The target was a ferredoxin with this sequence: MTHHISAMINSHPRTANGTGGRLDKEKLADCIAACFECAQTSGACADACLGEDMVSELTTCIRTDLDCADVCAATGAVLSRQTGTNAEIVRATLEACRTACAVCAEECEQHAGMHEHCRICAEACHRCETACADLLATLT

The starting design was a 68-residue minibinder: SIREQIDETQEKIVELSEKQQKIYKKMKAPDSGDKAALAAEFAALEAERQVYMQRKKQLRELYRAQNN

Predicted structure:
Amino acid sequence: MTHHISAMINSHPRTANGTGGRLDKEKLADCIAACFECAQTSGACADACLGEDMVSELTTCIRTDLDCADVCAATGAVLSRQTGTNAEIVRATLEACRTACAVCAEECEQHAGMHEHCRICAEACHRCETACADLLATLT
Amino acid sequence: SIREQIDETQEKIVELSEKQQKIYKKMKAPDSGDKAALAAEFAALEAERQVYMQRKKQLRELYRAQNN
Repeated sequence: MTHHISAMINSHPRTANGTGGRLDKEKLADCIAACFECAQTSGACADACLGEDMVSELTTCIRTDLDCADVCAATGAVLSRQTGTNAEIVRATLEACRTACAVCAEECEQHAGMHEHCRICAEACHRCETACADLLATLT
Repeated sequence: SIREQIDETQEKIVELSEKQQKIYKKMKAPDSGDKAALAAEFAALEAERQVYMQRKKQLRELYRAQNN
């Protein structure tokens, strides 16, 4: 996924030339990839939690998974567009995504000893949180 | 660095969680036989995992303070 994302960034008319110094293309590609992976993983984890016998103990995890999935999908989409980029929207979106991933990772970690899907989801959310933070640092 | 310490702590948490998953699967299997011993092993791993989770929480707070 990251290779394909990098190729699209490198061939884009607004990012192919002269913009590498202000735009960290590697961090951008990593963040886009982490966002879409986290969106899929969080959504799948919520559904997996619904299938567990102990679902009543997983309701907070399900809800944070769903919020994280929606925020990460939107963030990946916004970051994939380079025409007419609005820095305020990008920053606000990354901050929301970083927060959603942190909350989701912490909740999923509570269940990671019993549910492998929660452990996998927590790992994806940590990667996405880090990728969002790293990209944010390049915008300041 | 604090970032490297967070990553190392996360790897340890993952390792402990994987060990717990293997025990949990055995506890759910038919004829597991020694469920009390498995539960004790799971609980011992949980106690250790909670130590690292608390350490990671502390390190993350330090990281935020350093970068603000």

The site was largely helical and rich in glutamate. At one end, binder Q21, Y24 and F42 gathered around target residues G113 to E116. Further along, binder E18, K56, R60 and R3 formed salt bridges with target R119, E109, E129 and D134, respectively. Every residue numbered above 68 belongs to the target, and all others named here belong to the binder. The structures and outcomes are model predictions, and experiments might show something different.

## Mutant 1: E18L

E18L, in the first helix, ranked better than the starting design and was kept. Glutamate had both paired with and lain against target R119, whereas leucine retained only the packing. Nonpolar contact with the arginine's long stem may have outweighed the charge pair, although binder Q21 also gained a hydrogen bond to target E116.

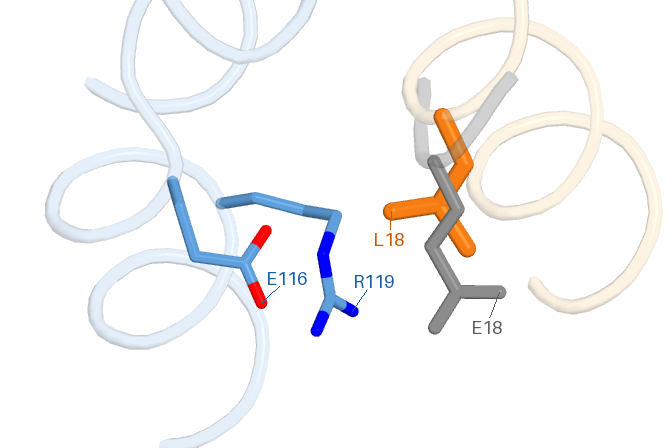
E18L beside target E116 and R119, with the old side chain gray, the new one orange and target residues blue. The close-ups each come from a single predicted structure, whose polar contacts are dashed; some don't hold up in repeat predictions, and the text doesn't count them.

## Mutant 2: Q21S

Q21S was predicted to be strongly deleterious. Glutamine had hydrogen-bonded to target E116 and the backbone of A112 while resting against G113 and M114. The mutant could not be placed reliably, perhaps because serine was too short to span this patch.

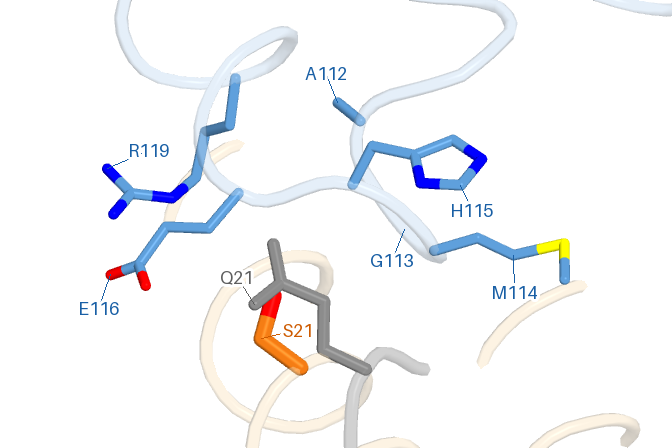
Q21S with target A112 through E116 and R119.

## Mutant 3: R64Y

With R64Y, late in the second helix, the modelled interaction got stronger, and the mutation was carried forward. Arginine had paired with target E129 but sat near the similarly charged R98. Tyrosine lay against both and hydrogen-bonded to E129, probably relieving repulsion while preserving a polar link.

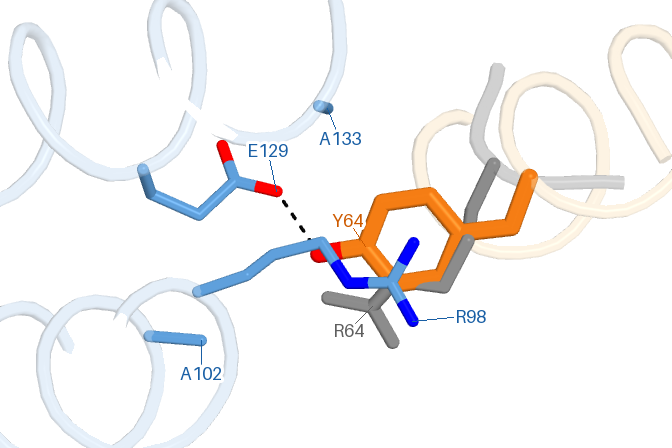
R64Y among target R98, A102, E129 and A133.

## Mutant 4: I2L

I2L was predicted to be neutral and was not kept. Neither side chain, at the start of the first helix, made lasting contact with the target.

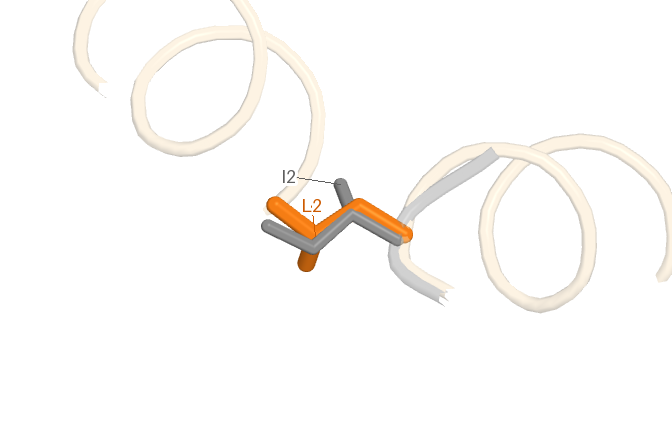
I2L, with no target residue close enough to draw.

## Mutant 5: S32G

S32G left the ranking about the same and was set aside. This loop position did not engage the target as either serine or glycine.

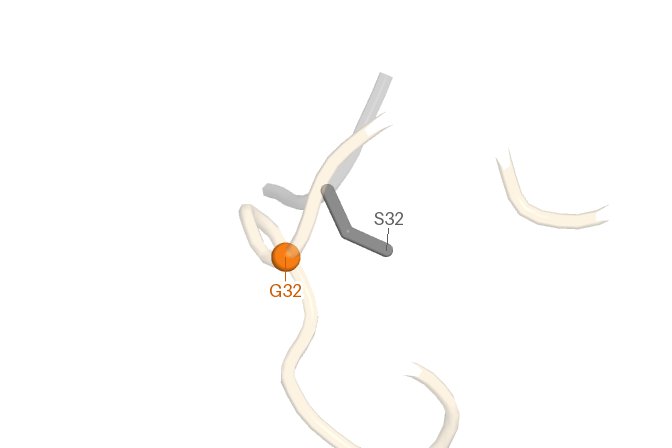
S32G, with no target residue nearby.

## Mutant 6: R3Q, Q10S, I13Y, Q21M

Together, R3Q, Q10S, I13Y and Q21M ranked far worse than the best design so far. These first-helix mutations removed the charge that paired with target D134 and the glutamines that hydrogen-bonded to E109, E123, A112 and E116. No dependable complex emerged, and no single mutation could be blamed.

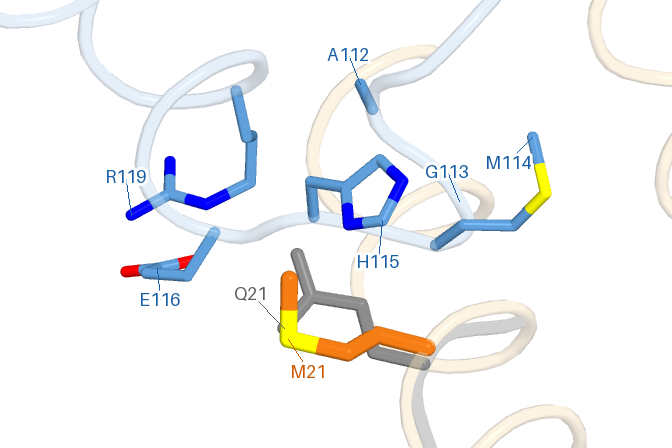
Q21M overlaid on the earlier design's pose, near target A112 through E116 and R119.

## Mutant 7: Q21I, F42N, K57R, Y63N

The modelled interaction got much weaker with Q21I, F42N, K57R and Y63N. I21 lacked the glutamine's hydrogen bonds, N42 lost hold of target G113 and M114, and N63 let go of A133 and D134. New salt bridges, including one from R57 to target E106, apparently could not compensate.

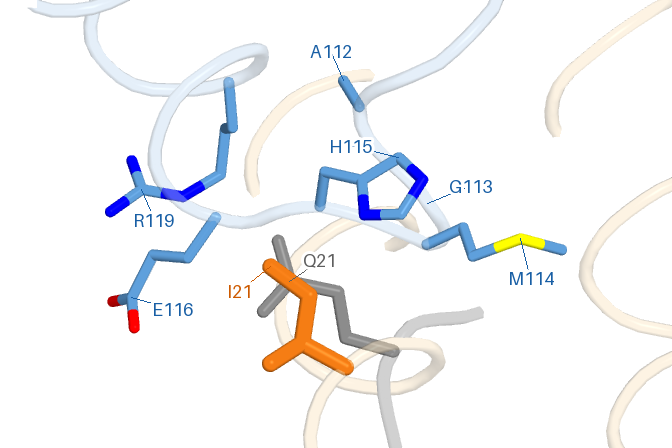
Q21I facing target A112 through E116 and R119.

## Mutant 8: M53H

M53H, in the second helix, ranked about level and was not adopted. Methionine had rested on target E106 and E109; histidine stayed against E106 and hydrogen-bonded to E109. This acidic patch seemed to accept either kind of contact.

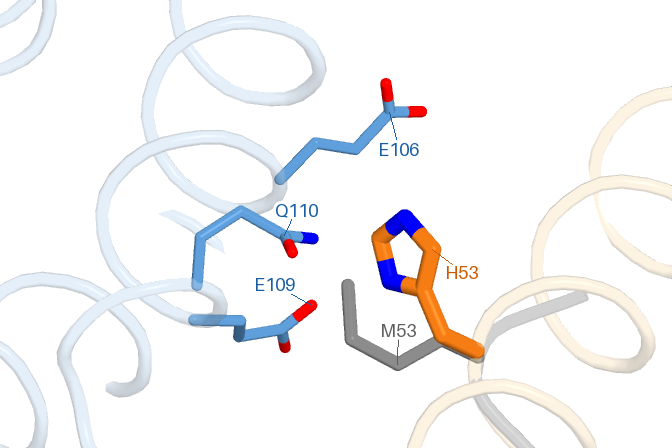
M53H beside target E106, E109 and Q110.

## Mutant 9: S17Y

S17Y was predicted to be deleterious. The first-helix serine had fitted against target A112 and R119, and tyrosine added a hydrogen bond to E123. However, binder Q10 lost its hydrogen bonds and L18 its contact with R119, suggesting that the ring crowded its neighbors.

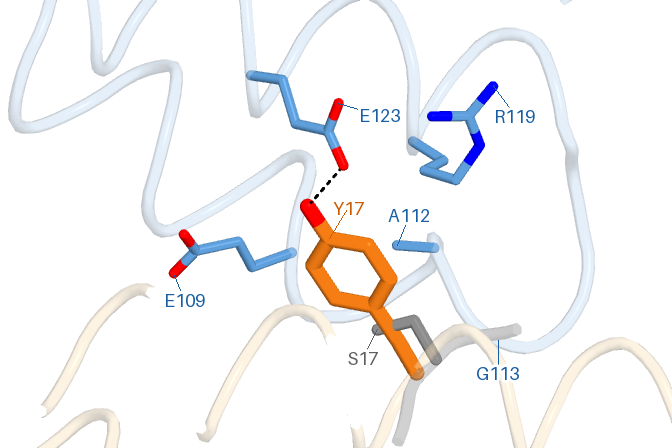
S17Y with target E109, A112, G113, R119 and E123.

## Mutant 10: S17D, R49P, K56I, R60I

Combining S17D, R49P, K56I and R60I gave a far worse ranking, with no trustworthy placement on the target. The basic second-helix residues had engaged the backbone of target E109, along with H126 and E129. Removing their charges and adding an aspartate probably suited this acidic surface poorly, and proline may have distorted the helix.

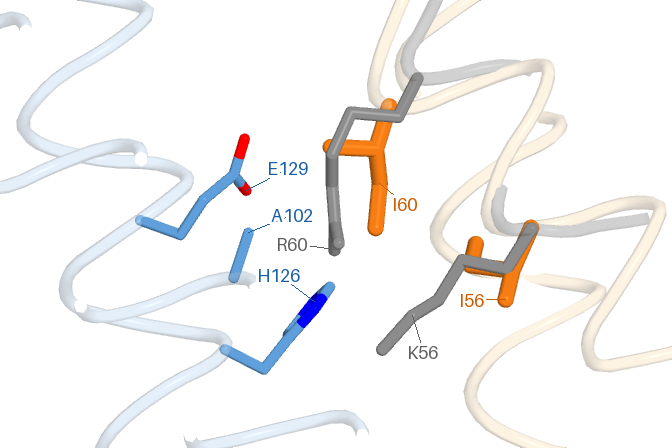
R60I and K56I overlaid on the earlier design's pose, near target A102, H126 and E129.

## Mutant 11: R3P, I6S, Y63Q, N67R

R3P, I6S, Y63Q and N67R were jointly predicted to be highly deleterious. Near the binder's termini, R3, Y63 and N67 had covered target T130, A133, D134 and A137, while I6 only grazed H126. Disrupting this end of the interface was a plausible cause, but the mutant's position was too uncertain to assign contacts.

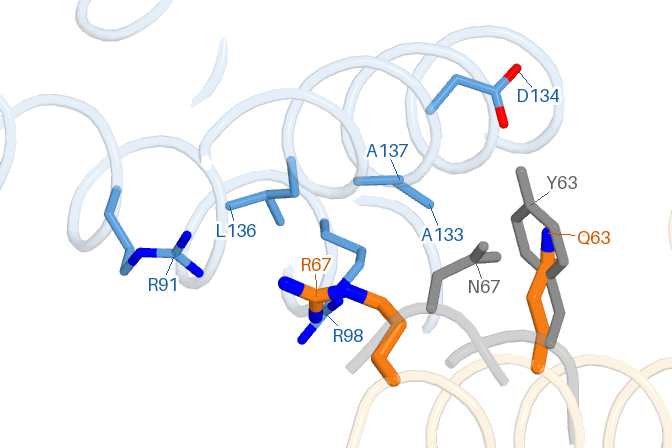
N67R and Y63Q overlaid on the earlier design's pose, near target R98, A133, D134 and A137.

## Mutant 12: Q5M, Q10F, Q21E, E46N

The modelled interaction hardly changed with Q5M, Q10F, Q21E and E46N, and none was retained. F10 traded hydrogen bonds for broader packing around target H126. E21 kept the backbone bond to target G113 and paired with R119, possibly offsetting repulsion from E116. Neither M5 nor N46 engaged the target.

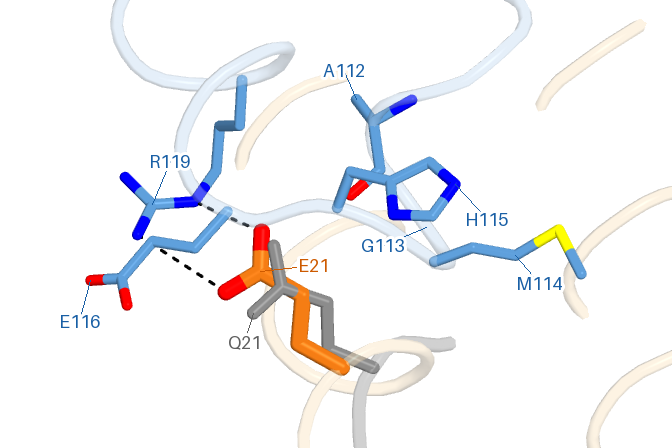
Q21E beside target A112 through E116 and R119.

## Mutant 13: K12R, K22P, E46D, N68Q

The mutant carrying K12R, K22P, E46D and N68Q ranked better and became the best design so far. None of the new residues touched the target consistently, and of the old ones only E46 had brushed Q110. Elsewhere, binder I13 and K56 gained contacts with target E109, while Q10 and K56 lost hydrogen bonds. The contacts did not clearly explain the gain, particularly as proline usually strains a helix.

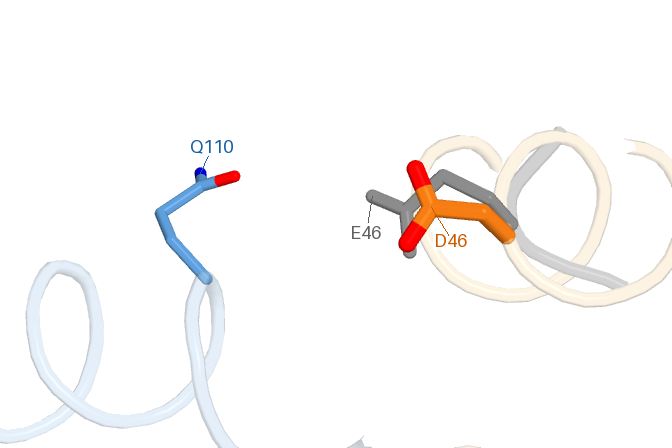
E46D near target Q110.

## Mutant 14: Q10F

Q10F alone was predicted to be neutral and was left out. Glutamine had leaned on target H126, and phenylalanine also reached E109, A122 and E123. Binder Y63 and N67 meanwhile lost their contacts, which may have cancelled any benefit.

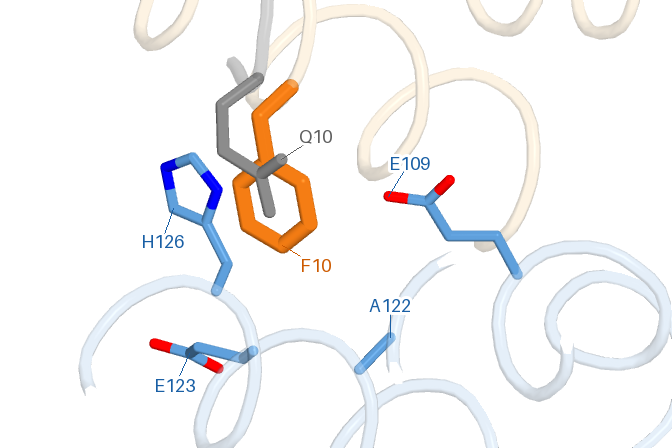
Q10F among target E109, A122, E123 and H126.

## Mutant 15: I13Y

I13Y made the modelled interaction weaker. Tyrosine kept the isoleucine's contact with target E109 and added A112, but binder S17, a helical turn away, parted from R119. The larger side chain may have disturbed the local fit.

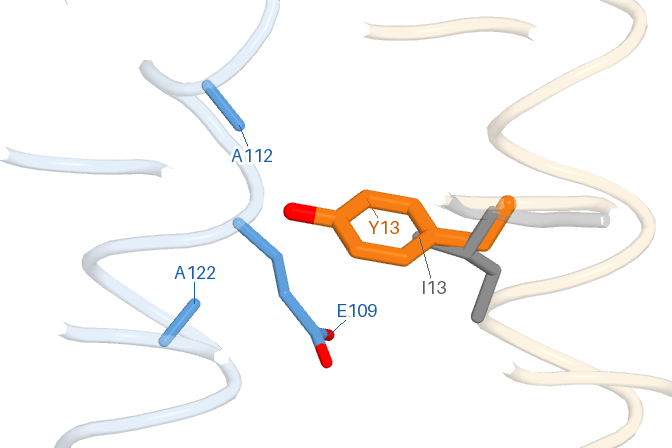
I13Y with target E109, A112 and A122.

## Mutant 16: Q54A

Q54A made no appreciable difference to the ranking and was not carried forward. Although next to the interface residue M53, this position had no persistent target contact before or after.

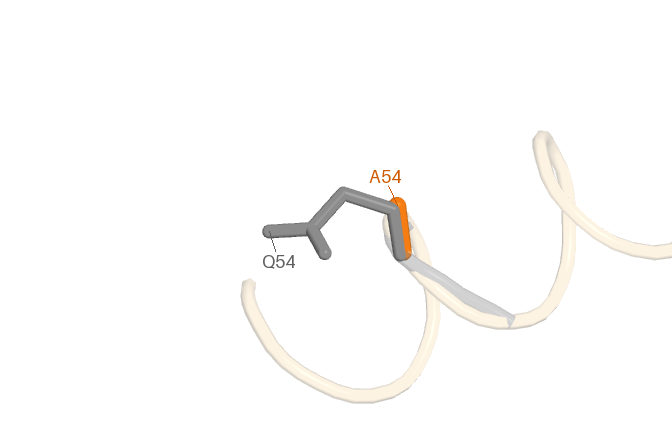
Q54A, with no target residue within drawing range.

## Mutant 17: R3L, Y24F, F42Q, R49K

R3L, Y24F, F42Q and R49K ranked far worse as a group. L3 gave up the salt bridge to target D134 and the hydrogen bond to T130, and Q42 no longer covered G113 and M114. F24 and K49 preserved their predecessors' contacts, making positions 3 and 42 the likelier causes, though neither was tested alone.

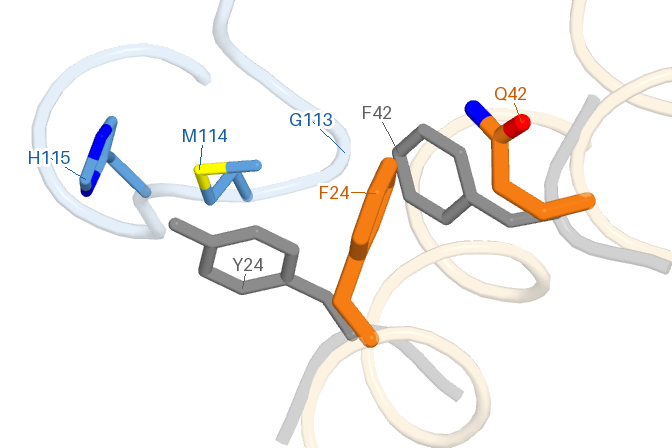
Y24F and F42Q beside target G113, M114 and H115.

## Mutant 18: Y24Q, M53R, N67Q, Q68Y

The set Y24Q, M53R, N67Q and Q68Y was predicted to be deleterious. R53 gained polar bonds to target E106, E109 and Q110, and Y68 reached R98, but Q67 left A137. Although Q24 still touched target M114, nearby binder Q21 lost its hold on G113 and its hydrogen bond to E116. Those losses may have outweighed the additions.

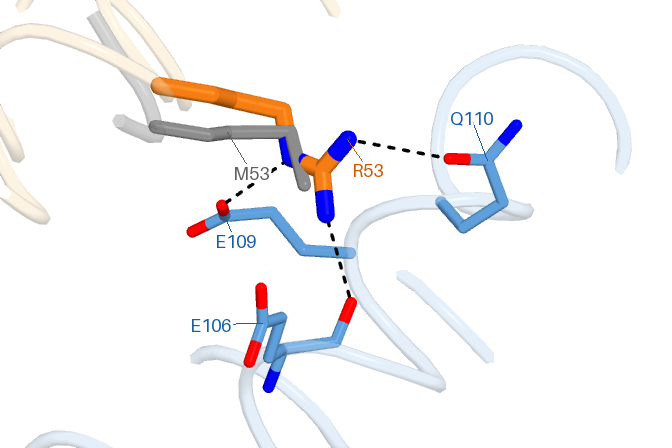
M53R facing target E106, E109 and Q110.

## The resulting design

The best design overall was mutant 13, which combined K12R, E18L, K22P, E46D, R64Y and N68Q. It ranked far better than the start, and its interface was predicted with confidence.

Its sequence was: SIREQIDETQERIVELSLKQQPIYKKMKAPDSGDKAALAAEFAALDAERQVYMQRKKQLRELYYAQNQ

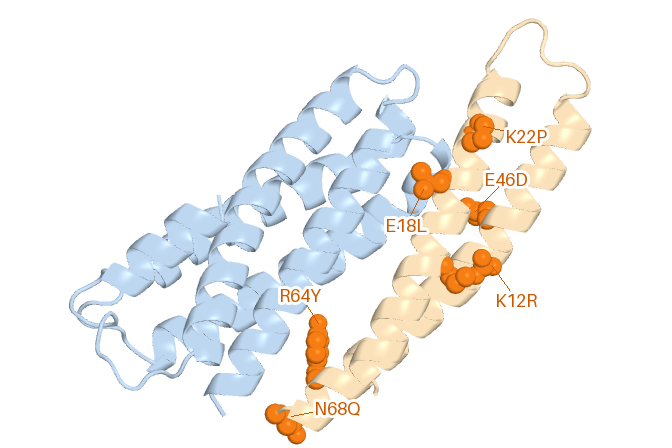
The final complex, with the target pale blue, the binder pale orange and side chains that differ from the start as orange spheres.

## What this target wanted

The clearest predicted preferences were for leucine at binder position 18, against target R119, and tyrosine at 64, against R98 and E129. Around target G113, the predictions favored a long polar side chain at 21: glutamine, with glutamate tolerated in one combination.

Less directly, combined mutations supported keeping aromatic residues at 24 and 42 over target M114, and arginine at 3 and tyrosine at 63 near D134. They also supported basic residues at 49, 56 and 60 along the acidic face.

The predictions disfavored shortening Q21 to serine, placing bulky tyrosine at 13 or 17, and stripping several aromatic or basic contacts at once. Positions 10 and 53 allowed some variation, as did 2, 32 and 54 outside the interface. Added contacts often brought no predicted benefit when established ones were lost in exchange.